# Interface substitutions in a nanobody designed against a STAS domain protein

Target, a STAS domain protein: MDYEIIVDQDSVGTLRCQGRLTLPASGGFATVSDQMKATGCRTWIVDLSGVDFIDSAGMWTLLMMRDVVMQMNGRLTLSGAAGQVAKALRLTRFDDLIGVEP

Starting nanobody (VHH): QVQLVESGGGLVQAGGSLRLSCAASGFTISNSIMAWYRQAPGKEREWVAAIIMASGGTRYADSVKGRFTISRDNAKNTVYLQMNSLKPEDTAVYYCNVIRFGPSGGIDRYWGQGTQVTVSA

In silico complex, binder last:
Amino acid sequence: MDYEIIVDQDSVGTLRCQGRLTLPASGGFATVSDQMKATGCRTWIVDLSGVDFIDSAGMWTLLMMRDVVMQMNGRLTLSGAAGQVAKALRLTRFDDLIGVEP
Amino acid sequence: QVQLVESGGGLVQAGGSLRLSCAASGFTISNSIMAWYRQAPGKEREWVAAIIMASGGTRYADSVKGRFTISRDNAKNTVYLQMNSLKPEDTAVYYCNVIRFGPSGGIDRYWGQGTQVTVSA
């Protein structure tokens, strides 16, 4: 999975993801987590519009990202999910746990 | 065909413990999210706990956190719910649920038939 971090004028961080969201190597998530913390942003959007596949390990990664942001007294939401990814989020009731942007 | 069979329910006094089991057949649980839900009489079904089978990571509803533990045994294709410090408000039919993630991107949900848990004062 490729990603980029974008910080806007209101200090809102966006993690834009592309490709397949599956189990990352443990060092991969640690790197993303460190980069998110380094921005100082507490409001985060994970943009899933470029993601075409997710499995149970990918769902876990999203939960861990939420946990990191919550530990910083922040808020994380998901946006742009479509197709198989949107179905996974609906069936798992993930939007009740994290919140999903339209 | 996918089947989920719950067991381990029964009558127990408040403060007691029960262990529920959910045996899965017709699929391997390794790429799935398994969960327990419960439904009390006259109420909507509510989520209780979930386990992400690939990582073993768990999540709990606030009402059961610290009292209930979800766990897995991959060799037995089974998920458990250990329920401690039971209260009368835990009385419900408990349902096992699975979300399967297929290799081609298919996603399916299945429910068990439920097992009754009754907690007396």
């Amino acid at each position: 999975m490729d990603y980029e971090i974008i910080v806007d004028q209101d200090s809102v961080g966006t993690l834009r993801c592309q490709g397949r969201l599956t189990l990352p190597a443990s060092g991969g998530f640690a790197t993303v987590s460190d980069q998110m913390k380094a921005t100082g942003c507490r409001t985060w959007i994970v943009d899933l519009s470029g993601v075409d596949f997710i499995d149970s390990a990918g769902m876990w990664t999203l939960l861990m990202m939420r946990d990191v942001v919550m530990q910083m007294n922040g808020r994380l939401t998901l946006s742009g999910a479509a197709g198989q990814v949107a179905k996974a989020l609906r069936l798992t009731r993930f939007d009740d746990l994290i919140g999903v942007e339209p | 065909q996918v089947q989920l069979v719950e067991s381990g329910g029964g009558l127990v006094q408040a403060g007691g413990s029960l262990r529920l089991s959910c045996a899965a057949s017709g699929f391997t649980i390794s790429n799935s999210i398994m969960a327990w839900y419960r439904q009390a009489p006259g109420k909507e079904r509510e989520w209780v706990a979930a386990i992400i089978m690939a990582s073993g990571g768990t999540r709990y509803a606030d009402s059961v956190k610290g009292r209930f533990t979800i766990s897995r045994d991959n060799a037995k294709n089974t998920v458990y719910l250990q329920m401690n410090s039971l209260k009368p408000e835990d009385t419900a039919v408990y349902y096992c649920n699975v979300i399967r993630f297929g290799p081609s991107g298919g996603i399916d949900r299945y429910w068990g038939q439920g097992t009754q848990v009754t907690v007396s004062a």

Nothing here was measured; all structures and outcomes are computed predictions.

## The CDR3 base and CDR2

Val was substituted at binder position 99 (numbering runs sequentially along each chain). This change, Ile99→Val, was evaluated for its effect on binding, and the prediction was favorable. At the base of CDR3, both side chains lay against target Leu91 and Thr92. With valine, binder Trp47 also reached target Asp96, and the backbone of binder Gly105 hydrogen-bonded to target Gln84. Valine keeps the branched, nonpolar shape with one carbon fewer, which may have let the surfaces settle together. It was carried forward.

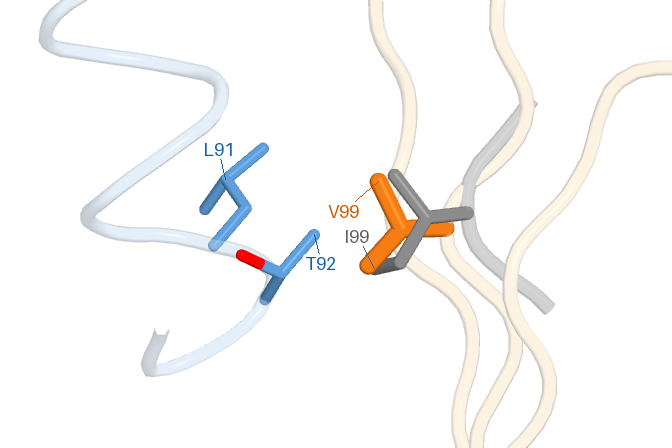
Ile99→Val beside target Leu91 and Thr92, with the old side chain gray, the new one orange and target residues blue. In every panel, a dashed line is a polar contact in that particular model; only those that persist from model to model count as bonds in the text.

Introducing Ile52→Thr + Val99→Ile decreased predicted affinity relative to the best design so far. In CDR2, Ile52 had contacted target Ser56, Trp60 and Leu63, whereas the smaller, polar threonine kept only Trp60. Ile99 still met target Leu91 and Thr92, but binder Phe101 and Ile107 lost target Ala88 and Lys87, respectively. Because the pair also undid the previous gain, threonine's share of the loss was uncertain. Neither substitution was kept.

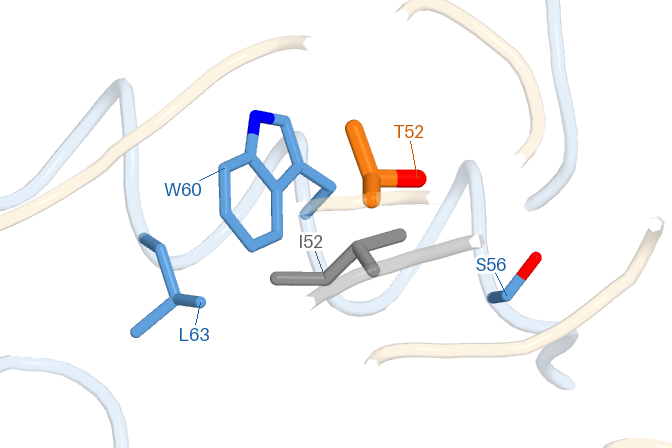
Ile52→Thr with target Ser56, Trp60 and Leu63.

## The rim and the surface around target Trp60

Thr58→Glu + Pro103→Lys appeared to make little difference to predicted binding. Position 58 in CDR2 only grazed target Trp60 with either side chain. In CDR3, Pro103 brushed target Phe53, and lysine added only a marginal approach to target Arg20. The hydrogen bond from binder Gly105 disappeared without evident cost. The pair was not retained.

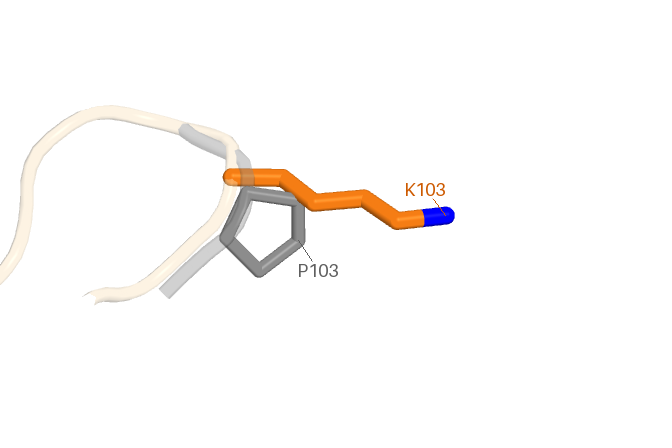
Pro103→Lys, with no target residue near enough to draw.

With Ile52→Leu, computed affinity for the target was maintained. Leucine kept target Ser56 and Trp60 and exchanged Leu63 for Ala57. Binder Ile33 and Ala50 came against target Trp60 as binder Ser55 left it. Two aliphatic side chains of equal size apparently served this patch similarly, and Ile52 stayed.

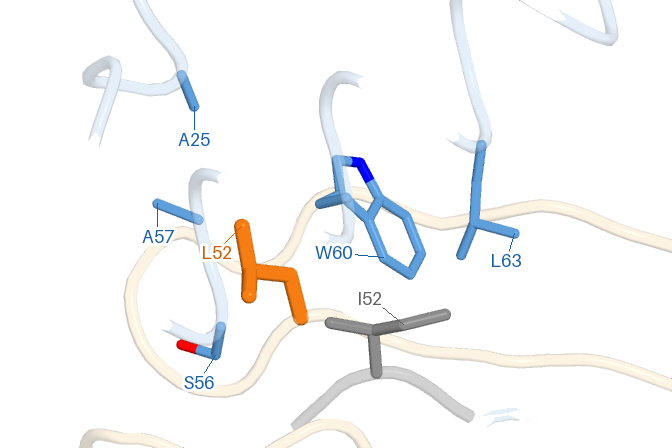
Ile52→Leu with target Ser56, Ala57, Trp60 and Leu63.

## Polar edges and central contacts

The Ala54→Ser + Arg109→Ser variant, set against the best design so far, was predicted to be an equivalent binder. In CDR2, Ser54 turned a glancing contact with target Ser56 into a hydrogen bond. In CDR3, Ser109 still rested on target Leu91 and removed a positive charge from beside target Arg93. Both changes looked chemically helpful, so the contacts did not explain the lack of gain. Neither was adopted.

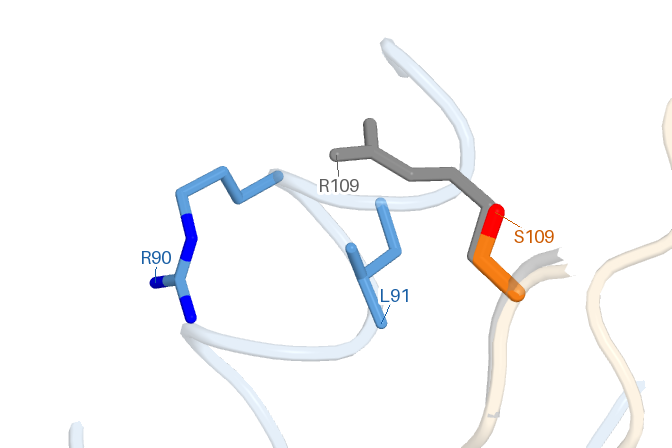
Arg109→Ser with target Arg90 and Leu91.

Predicted affinity after Arg59→Met + Val99→His was greatly reduced, and the variant could not be placed reliably on the target. Arg59 in CDR2 had lain along target Trp60 and Leu63 and formed a salt bridge with Asp67, a pairing that methionine cannot make. Histidine put a larger, polar ring where Val99 had fitted against target Leu91 and Thr92. Either change could have been responsible, and both were discarded.

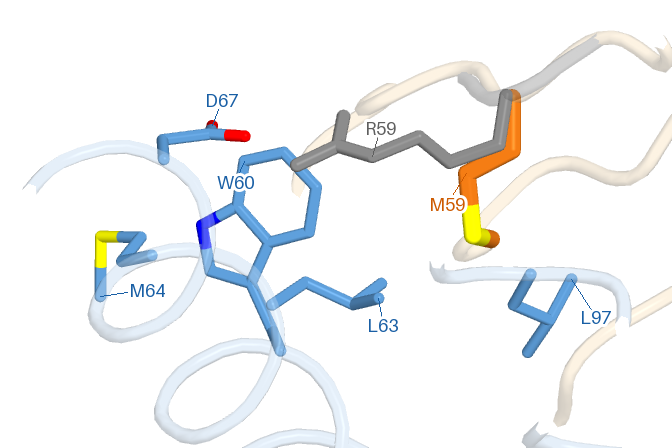
Arg59→Met laid onto the earlier design's pose, with target Trp60, Leu63, Met64, Asp67 and Leu97.

Phe101→Gln was assessed for its effect on binding, and the prediction was strongly unfavorable. The CDR3 phenylalanine had nestled among target Asp55, Ser56, Met59 and Ala88; with glutamine, no dependable binding arrangement emerged. A flexible, polar amide was probably a poor replacement for a broad, nonpolar ring. Phe101 was retained.

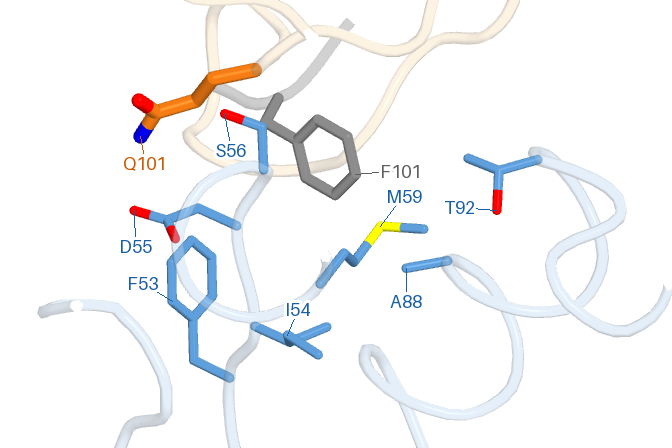
Phe101→Gln with target residues including Asp55, Ser56, Met59 and Ala88.

## The loop tips

Introducing Pro103→Lys alone left modelled affinity essentially unchanged. Lysine, like proline, only skimmed target Phe53, and binder Gly105 again lost its hydrogen bond to target Gln84. The added charge probably remained in solvent, and the substitution was not kept.

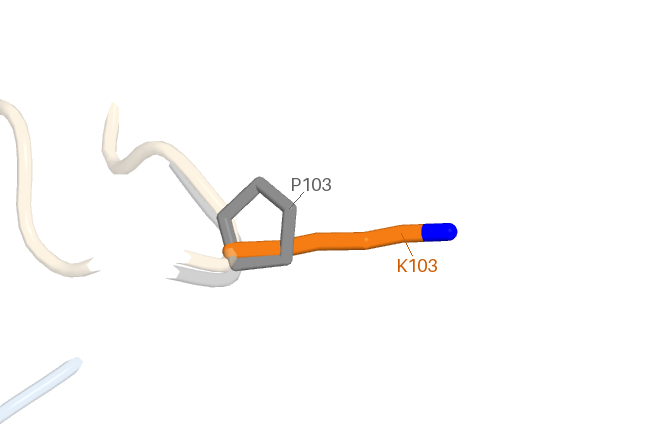
Pro103→Lys, with no target residue within drawing range.

Pro103→Ala likewise appeared immaterial to predicted binding. Alanine retained the faint contact with target Phe53 and made an equally faint one with Arg20. Together with the lysine result, this suggested that the loop did not depend on proline's rigidity. Pro103 remained.

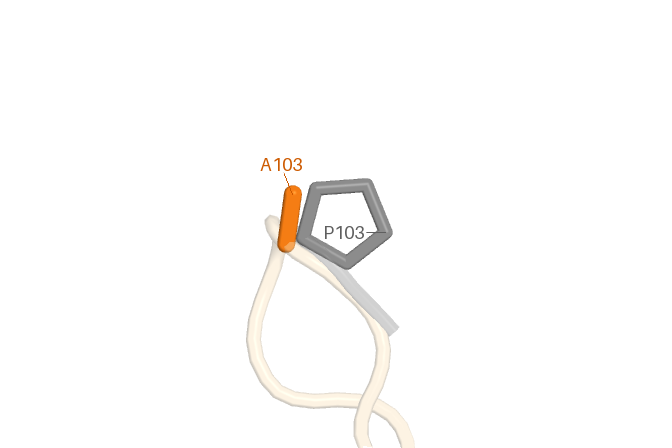
Pro103→Ala, with no target residue close enough to show.

With Ser55→Thr, predicted affinity held about steady. Both CDR2 side chains leaned on target Trp60, and the extra methyl group found no new partner. Binder Trp47 lost target Asp96 and binder Gly105 lost its hydrogen bond, suggesting that neither contact was decisive. Ser55 stayed.

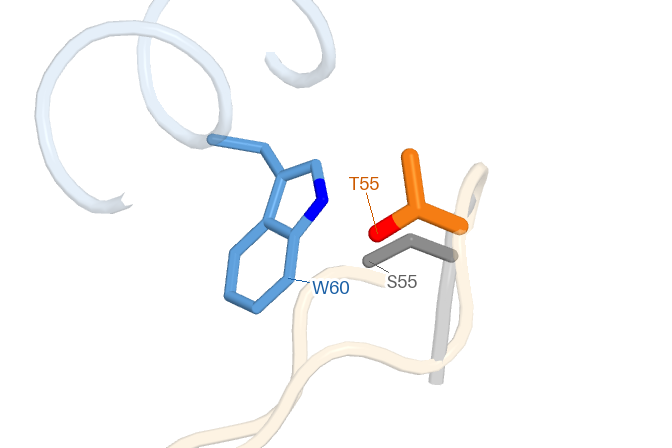
Ser55→Thr beside target Trp60.

## The two flanks, at target Arg93 and Trp60

The Arg109→Glu variant, set against the best design so far, was predicted to be a stronger binder. Contact with target Leu91 persisted, while the like-charge encounter with target Arg93 became a salt bridge. The earlier variant containing Ser109 had removed the positive charge without benefit, so the gain probably came from supplying an opposite one. Glu109 was carried forward alongside Val99.

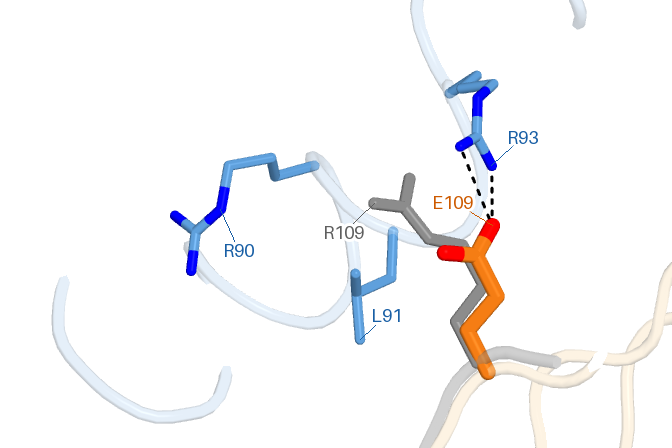
Arg109→Glu with target Arg90, Leu91 and Arg93.

Computed affinity after Ile52→Phe + Ala54→Asp was improved. Phe52 kept target Trp60 and Leu63, gave up Ser56 and reached Met59 and Leu97. Ala54 had by then been resting on target Ser56 and Ala57, whereas aspartate only grazed Ser56. Fuller coverage of the hydrophobic patch by an aromatic ring was a plausible cause, although neither substitution was tested alone. Both joined the best design so far.

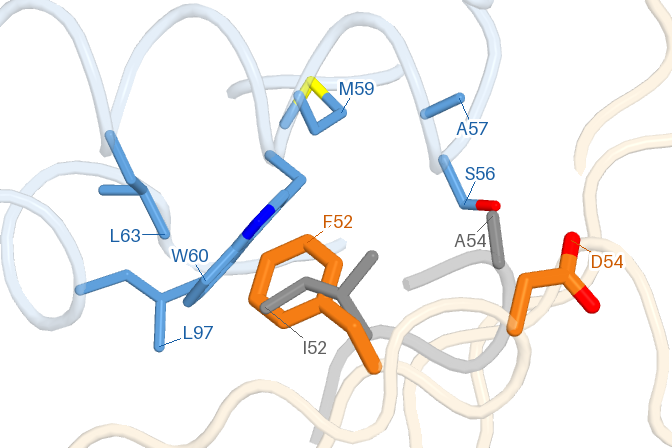
Ile52→Phe + Ala54→Asp with target Ser56, Ala57, Met59, Trp60, Leu63 and Leu97.

## The CDR3 face

Phe101→His was evaluated for binding, and the computed verdict was highly unfavorable. Phenylalanine had contacted target Ile54, Asp55, Ser56, Met59 and Ala88, but the histidine variant yielded no trustworthy complex. A flat ring was apparently insufficient when it was smaller and more polar. The variant was dropped.

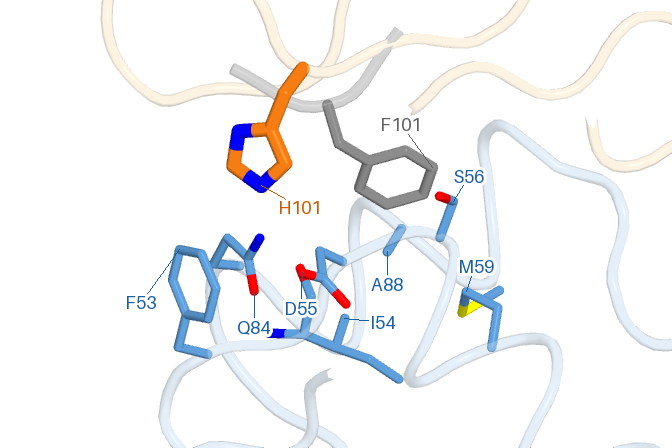
Phe101→His laid onto the earlier design's pose, with target residues including Ile54, Asp55, Ser56, Met59 and Ala88.

Introducing Phe101→Ala sharply decreased predicted affinity, and the binder's placement was again uncertain. A methyl group probably could not fill the space between target Ile54, Met59 and Ala88, suggesting that the site needed bulk as well as nonpolar character. Phe101 was kept.

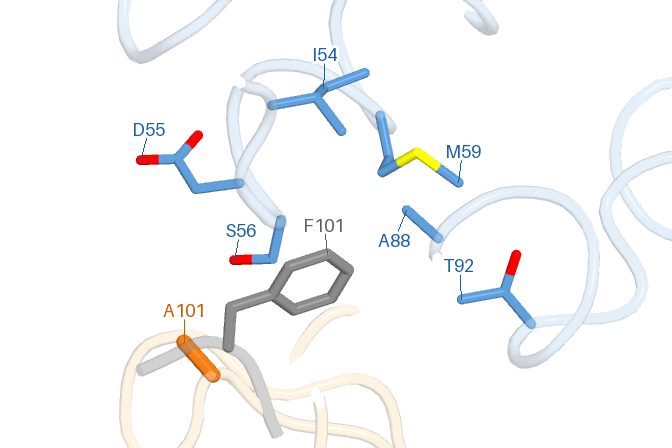
Phe101→Ala laid onto the earlier design's pose, with target Ile54, Asp55, Ser56, Met59, Ala88 and Thr92.

Glu109→Tyr amounted to a loss for predicted binding. Tyrosine lay against target Leu91 but forfeited the salt bridge to Arg93, and binder Phe101 lost contact with target Met59. This supported the inference that negative charge was worth more here than nonpolar contact. Glu109 stayed.

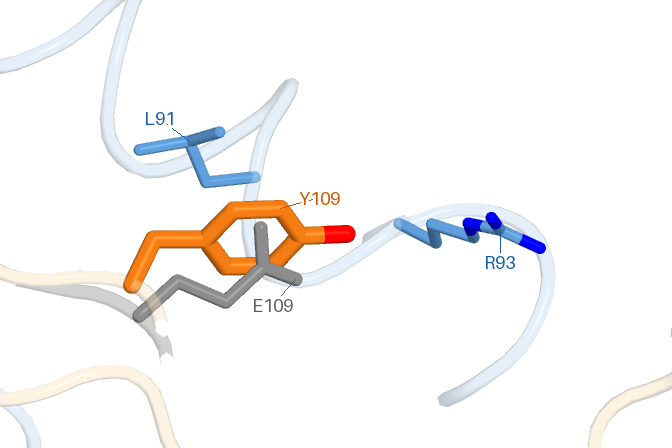
Glu109→Tyr with target Leu91 and Arg93.

## The CDR2 strand and the site beside target Asp55

With Thr58→Asp, expected affinity was maintained. Both side chains made only glancing contact with target Trp60. As with glutamate earlier, the acid found no charged partner on the target, and it was not adopted.

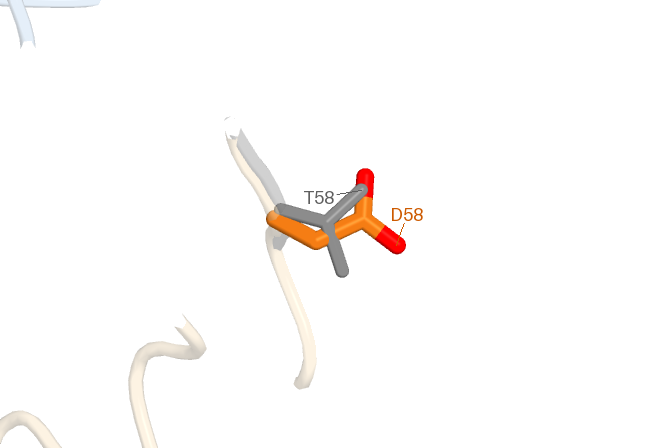
Thr58→Asp, with no target residue near enough to show.

The Arg59→Asn + Phe101→Met variant, compared with the best design so far, was predicted to be a much weaker binder. Asn59 touched target Leu97 but lost Trp60, Leu63 and the salt bridge to Asp67. Met101 kept target Asp55, Ser56 and Met59 but lost Ile54 and Ala88. Binder Asp54 gained a hydrogen bond to target Ser56, while binder Asn31 lost its bond to that residue's backbone. The loss could not be assigned to one substitution, and both were rejected.

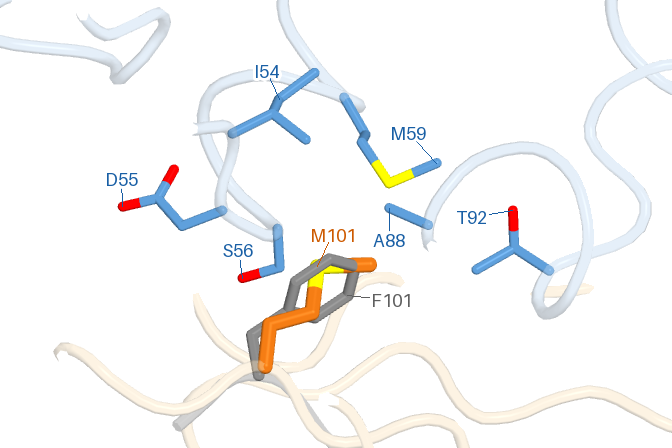
Phe101→Met with target Ile54, Asp55, Ser56, Met59, Ala88 and Thr92.

Predicted affinity after Phe101→Asp was severely reduced. The ring's close contacts gave way to marginal ones with target Phe53, Ile54, Asp55 and Gln84, and binder Asn31 in CDR1 no longer hydrogen-bonded to target Ser56. The short acid probably left the site underfilled while placing a like charge near target Asp55. It was not kept.

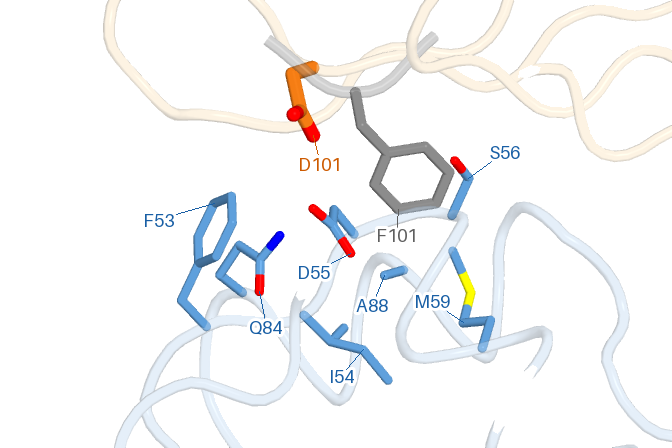
Phe101→Asp with target residues including Phe53, Ile54, Asp55 and Gln84.

## The whole interface

The best design overall carried Ile52→Phe + Ala54→Asp + Ile99→Val + Arg109→Glu. It was predicted to bind far better than the starting nanobody, with a confidently modelled interface.

Final sequence: QVQLVESGGGLVQAGGSLRLSCAASGFTISNSIMAWYRQAPGKEREWVAAIFMDSGGTRYADSVKGRFTISRDNAKNTVYLQMNSLKPEDTAVYYCNVVRFGPSGGIDEYWGQGTQVTVSA

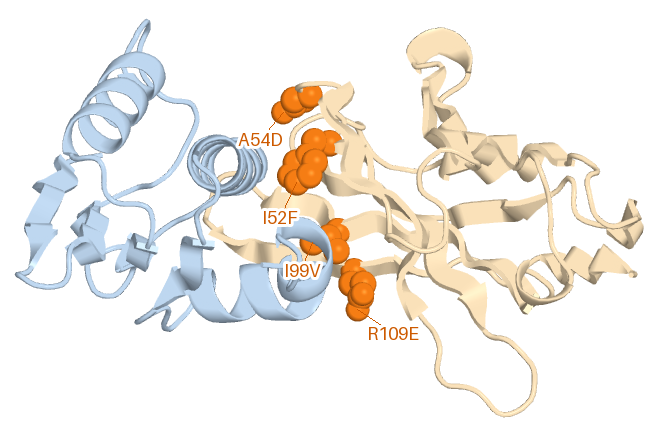
The final complex, with the target pale blue, the binder pale orange and side chains that differ from the start as orange spheres.

The predictions favored a nonpolar center flanked by complementary charges. The clearest preference was for a large, nonpolar ring at binder position 101, between target Ile54, Met59 and Ala88. Compact Val99 suited target Leu91 and Thr92, and Phe52, introduced together with Asp54, covered target Met59, Trp60, Leu63 and Leu97. On the flanks, binder Glu109 paired with target Arg93 and binder Arg59 with target Asp67, although Arg59 was never changed alone. Binder Asn31, Ile33, Tyr37, Trp47 and Ile107 supplied further contacts whose importance went untested.

The predictions argued against small, polar or charged replacements for Phe101, against larger side chains at position 99, and against giving up the acid at position 109. They also suggested caution in removing Arg59. Binder positions 55, 58 and 103 tolerated the substitutions tried but offered no predicted gain.